Substitutions in a Minibinder Against a DUF35 Domain-Containing Protein

The target is a DUF35 domain-containing protein from Geobacteraceae.

Target sequence: MFNWFRKKQENLVFEDNASAFAHACSIGYTPLIGGLVPALVEEDAGLGRDGERTFLISIAGPHGAMKIWSCTLKESKSYPREGDFVGFRIVTIAPDVPEPANLIGYIACRLEPVLVPGKGWAAATSYTPDNIKPAIRLG

Starting binder sequence: MESVKEEILELIDEFGGPNDKMLSLLHNMTDEQMERFIKSLTPREAVKVVVVMDEEAFRRHVKIVRKMNQ

In silico complex, binder last:
């Protein structure tokens, strides 16, 4: 009778969101329409005139961090906080605007500082009322 | 197509999220109608619409936008 152990790939668990984001930047993610890119929330700029909340975020682009502005809907269930590790979902890429301002999307969910082998960053709280589950694509 | 776009955006603003009538309007579109609808959206409008889509509408959106960006 053979006793044998299955090899398990372990999650990469980071000490904090900043460490997880630094690792995401070392991977580098190509923005893909419909995909999520890992990001770190830098600044909460508050509510605008239309009731949307605007954030400065850094996304983990293919050549390092890229800073963009991102909004939520005025009726979002919750809002990200400064320092949150988040999934930024690409809706479209504007053809006449230079990168990174051409990346149009929204902050879809909070990410845990946990990278799951074969699956990507563990997703947590959704900020939006959509039914679409987060998915992370490695670029 | 402009009247359907205006109705969808009004429904999103009124309900503040996904609603059955808005989703029904999206699901009743042909691929050609859906492409024209997506082309008519400003970037801000596109975010508002995508956030409230169900999974089926979202997959159609991604397919069409990727085609448009080739």

All structures and binding outcomes described here are computed predictions, not measurements.

(1) Per the model, binding after the binder substitution M53Y moves sharply downward from that of the starting sequence, which remains the parent. M53 lies in a loop and only grazes target N131 and I132. With tyrosine, the complex cannot be placed reliably, so a rigid ring may fit this loop less well than flexible methionine.

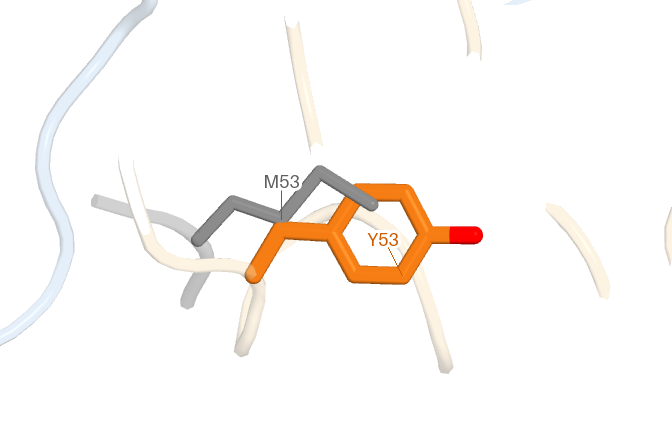
M53Y, with the old side chain gray and the new one orange; target residues, blue in the close-ups, are too distant to appear here. Here and below, any dashes link polar atoms that lie close in one sampled model; the text counts only contacts that most of the models share.

(2) One would expect the P43V variant to bind far more weakly than the parent sequence. P43, in helix 4, rests against target I104, whereas the valine design has no dependable pose. Both residues are nonpolar, which suggests that proline's ring shape or backbone constraint matters.

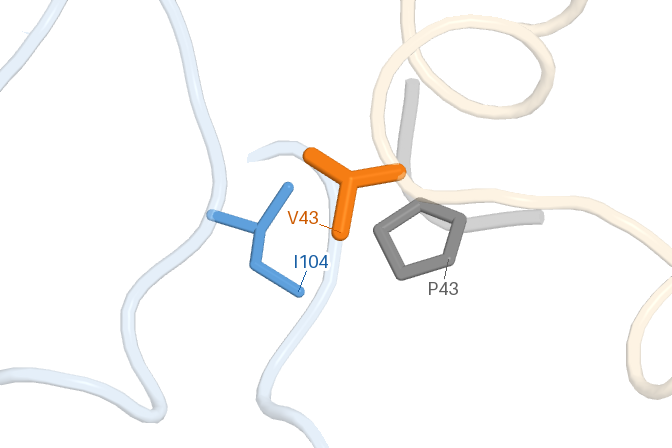
P43V beside target I104.

(3) The prediction for V52A suggests better binding, and this design becomes the parent sequence. Neither valine nor alanine at this helix 4 position makes a lasting contact with the target, so the contacts do not explain the gain.

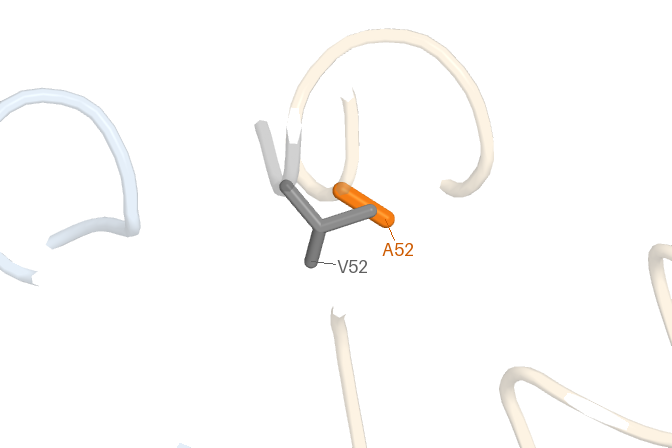
V52A, with no target residue near enough to be drawn.

(4) Consider D54S. Relative to the parent sequence, predicted affinity is greatly lowered. This loop position has no stable target contact with either residue, though binder V62 loses its packing against target I33. Aspartate may help hold the loop leading into helix 5 in shape.

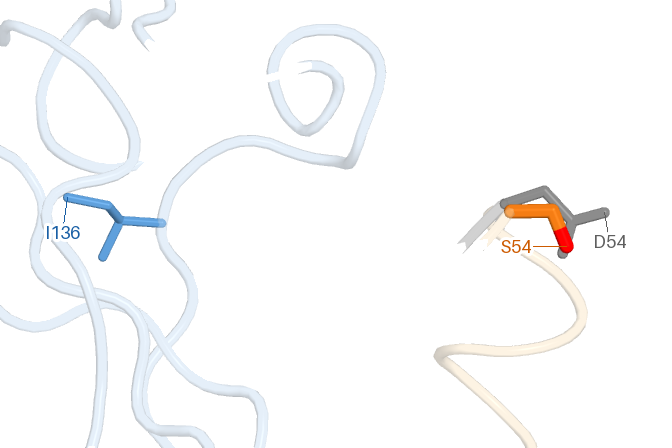
D54S with target I136.

(5) Modelled binding after F15Y and V51R moves downward. Position 15, in helix 1, engages the target neither before nor after. In helix 4, V51 packs against target L73, Y106 and P129, and arginine keeps only the first two. A long, charged side chain may suit this largely nonpolar patch poorly, but its effect cannot be separated from that of F15Y.

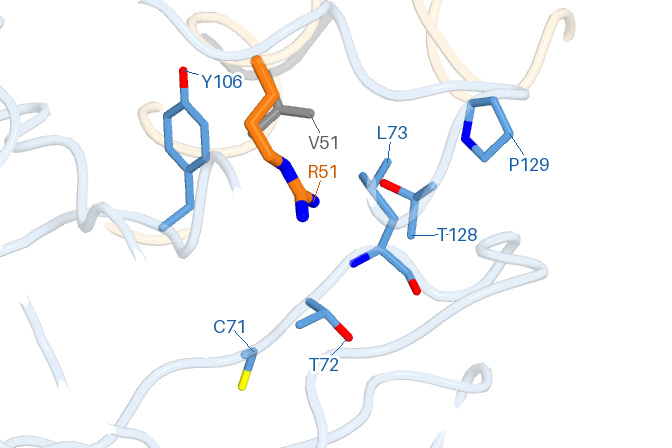
V51R among target residues including L73, Y106, T128 and P129.

(6) One would expect the design with V51K and H61Y to bind about as tightly as the parent sequence, which is retained. K51 keeps target L73 and Y106, loses P129 and gains a backbone hydrogen bond to K133. In helix 5, Y61 preserves histidine's hydrogen bond to the backbone of target V91 and also packs against that residue. Binder V47 gains contact with target V91, while binder V62 leaves target I33. Gains and losses may cancel.

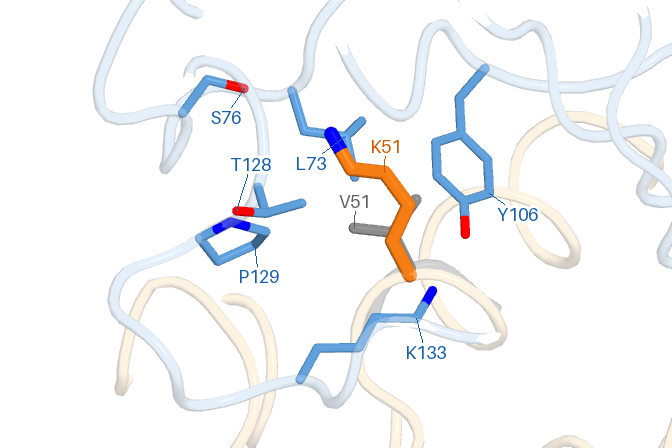
V51K with target L73, Y106, P129 and K133 among its neighbours.

(7) Evaluating E55H suggests much poorer predicted binding. E55, in helix 5, has no persistent target contact, and histidine merely brushes target N131. The lost negative charge might matter, but the contacts leave so large a drop unexplained.

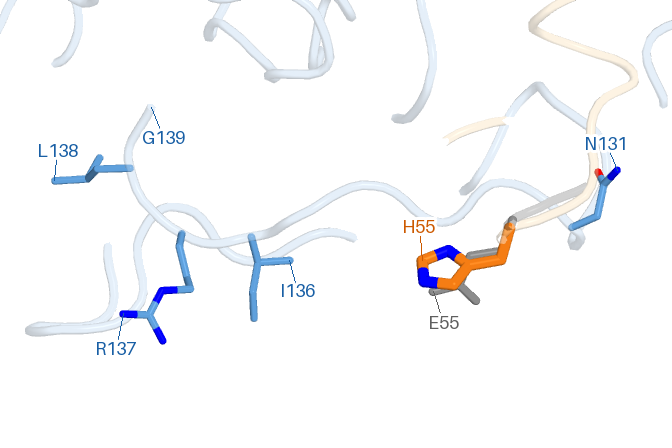
E55H with target N131 and I136 through G139.

(8) Consider L23Y. Computed affinity is essentially neither raised nor lowered, and the parent sequence stays. L23, in helix 2, has no regular partner on the target, and tyrosine only just reaches target I132, consistent with a peripheral position.

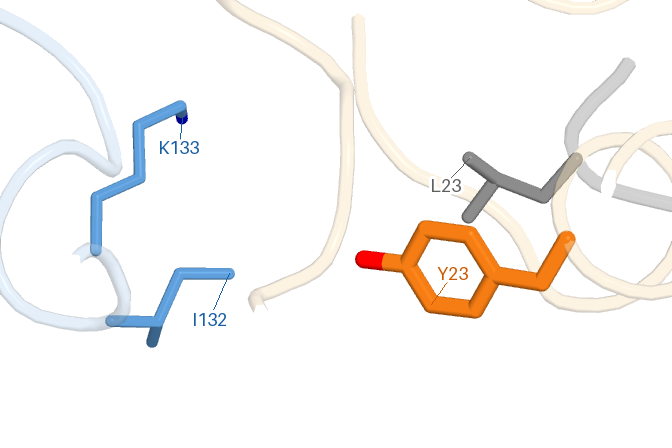
L23Y near target I132 and K133.

(9) Per the model, binding after E14K and H61W moves upward, and both substitutions are carried forward. Position 14, in helix 1, forms no lasting target contact with either charge. W61 retains the hydrogen bond to the backbone of target V91 and adds packing against it. Tryptophan offers a ring NH, as histidine does, on a broader surface. That could explain the gain, although tyrosine made similar contacts without net benefit in design 6, and E14K may contribute.

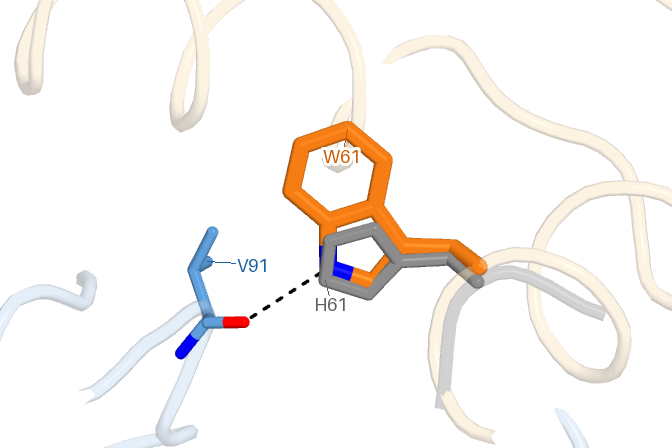
H61W beside target V91.

(10) One would expect the variant carrying V47A and F58N to bind far more weakly. In the parent sequence, V47 in helix 4 sits against target G105 and Y106, while F58 in helix 5 lies against target G34, R89, K133 and I136. The variant yields no trustworthy complex. Both substitutions remove nonpolar surface, and either could be responsible.

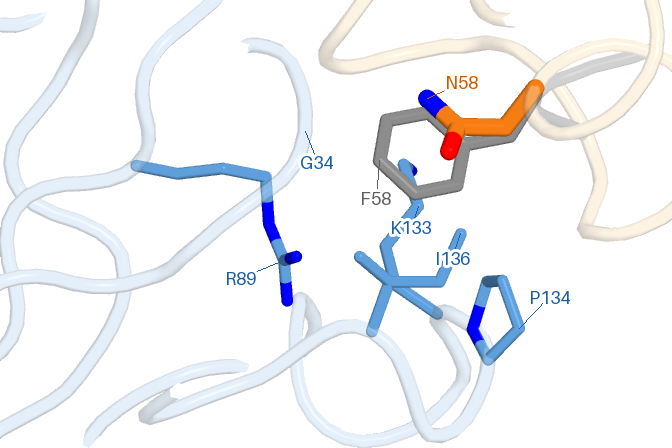
F58N laid onto the parent's pose, with target G34, R89, K133, P134 and I136.

(11) The prediction for F58W with R66K suggests much poorer binding. R66, also in helix 5, packs against target I33 and hydrogen-bonds to its backbone. Tryptophan may be too bulky for the site F58 fills, or lysine may fail to reproduce arginine's contacts. The new pose is too uncertain to distinguish these possibilities.

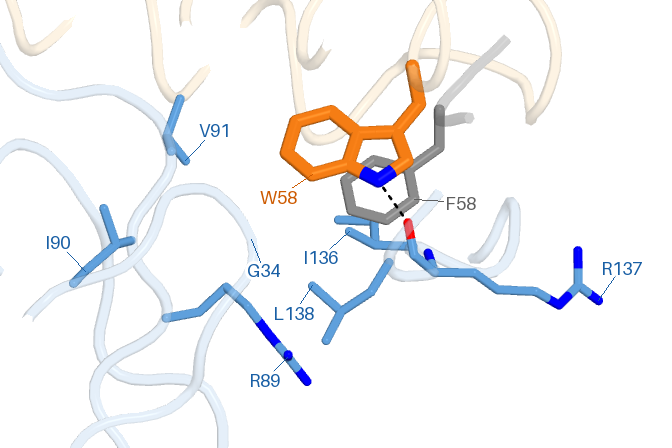
F58W among target residues including G34, R89, V91 and I136.

(12) Consider M53Q. Predicted affinity falls far below that of the parent sequence. M53 now makes a backbone hydrogen bond to target K133, whereas glutamine lacks that bond and only skims target N131 and I132. Methionine may therefore act indirectly, by positioning the loop backbone.

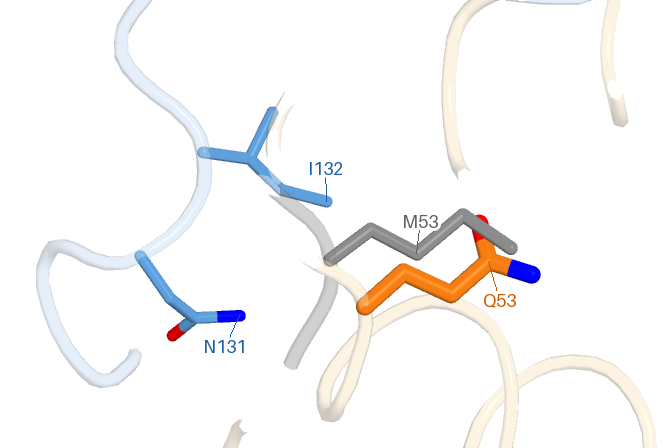
M53Q near target N131 and I132.

(13) Modelled binding after V65A moves upward, making this design the parent sequence. V65, in helix 5, contacts target I33 and T92. Alanine keeps only I33, while binder V47 gains packing against target V91. The smaller side chain may let the helices settle more favourably onto the target.

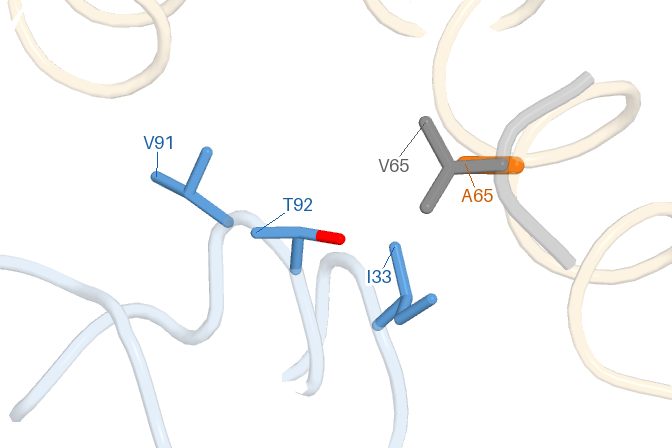
V65A with target I33, V91 and T92.

(14) One would expect the V51I variant to bind about as tightly as the parent sequence, so valine stays. Isoleucine preserves packing against target L73, Y106 and T128 and the backbone hydrogen bond to target K133, but loses target P129. The patch appears to tolerate a slightly larger aliphatic residue without rewarding it.

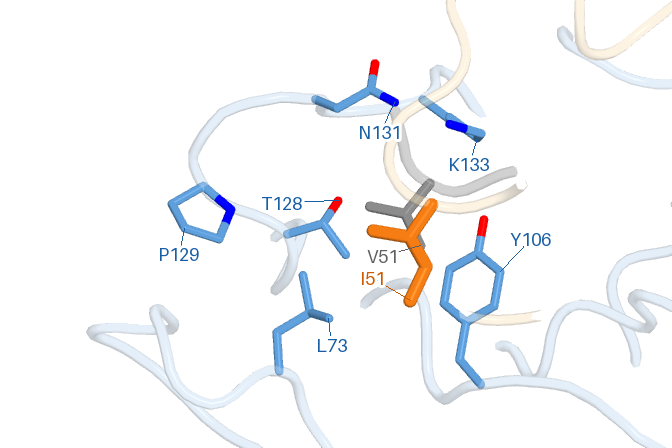
V51I with target L73, Y106, T128, P129, N131 and K133.

(15) Evaluating M53Q together with R66E suggests far poorer predicted binding. In the parent sequence, M53 and R66 hydrogen-bond to target K133 and I33 respectively, but the variant finds no reliable arrangement on the target. Because M53Q alone is already very damaging, the effect of reversing the charge at position 66 remains unknown.

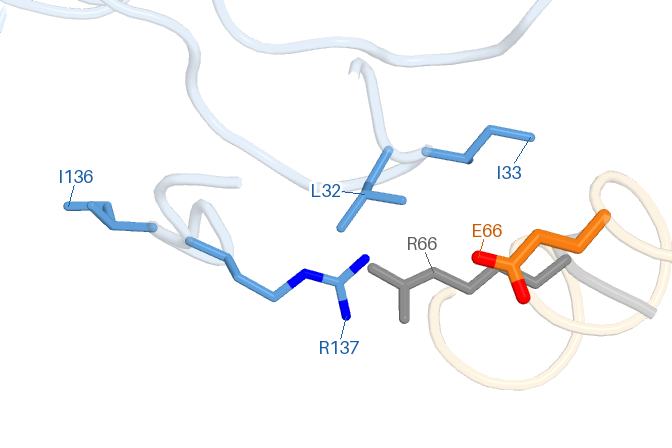
R66E with target L32, I33, I136 and R137.

(16) Consider F58R. Relative to the parent sequence, computed affinity is greatly lowered. Phenylalanine packs against target G34, R89, K133, P134 and I136. Arginine instead forms a salt bridge with target D130, and the binder shifts position. The ion pair apparently cannot replace the ring's packing, and a positive charge may sit poorly beside target R89 and K133.

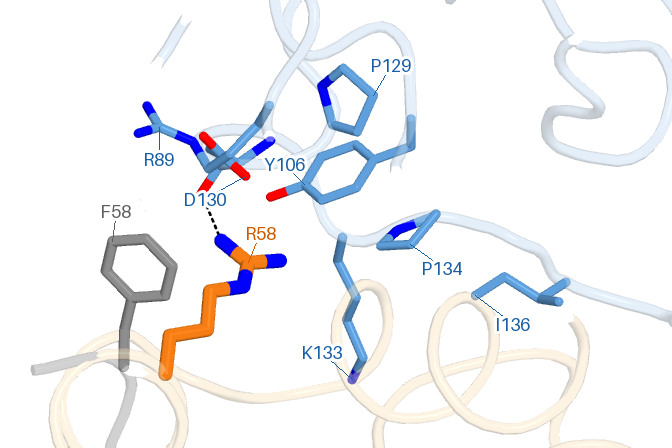
F58R among target residues including R89, D130, K133, P134 and I136.

The best sequence overall is that of design 13, which carries E14K, V52A, H61W and V65A. It is predicted to bind far better than the starting sequence, and its interface is modelled with confidence.

Final binder sequence: MESVKEEILELIDKFGGPNDKMLSLLHNMTDEQMERFIKSLTPREAVKVVVAMDEEAFRRWVKIARKMNQ

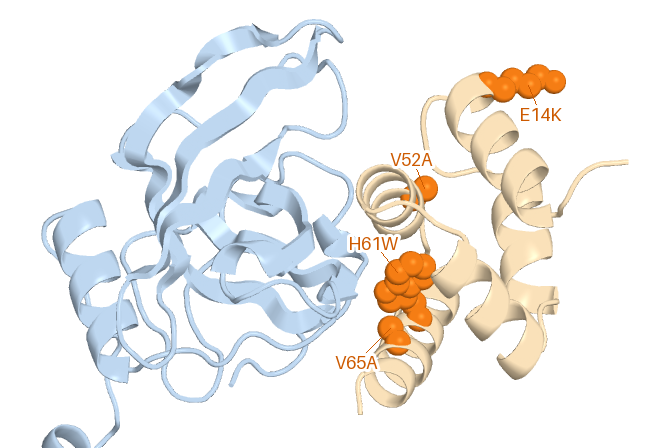
The final complex, with the target pale blue, the binder pale orange and side chains that differ from the start as orange spheres.

The predictions favor an interface carried by binder helices 4 and 5. In helix 4, they favor proline at 43 against target I104, and aliphatic residues at 47, 50 and 51 over target L73, V91 and Y106. Binder R44 forms salt bridges with target D50 and E52, although no substitution tests their value. In helix 5, they favor phenylalanine at 58 between target G34, R89 and the K133 to I136 stretch, and a small residue at 65 against target I33. Tryptophan at 61 against target V91 and arginine at 66 against target I33 also appear suitable, on the evidence of paired substitutions only.

The predictions disfavor arginine at 58, valine at 43, and the replacements tried for M53, D54 and E55, while preferring alanine to valine at 52. Positions 52 to 55 make few direct side-chain contacts, so a residue that scarcely meets this target is not necessarily free to change.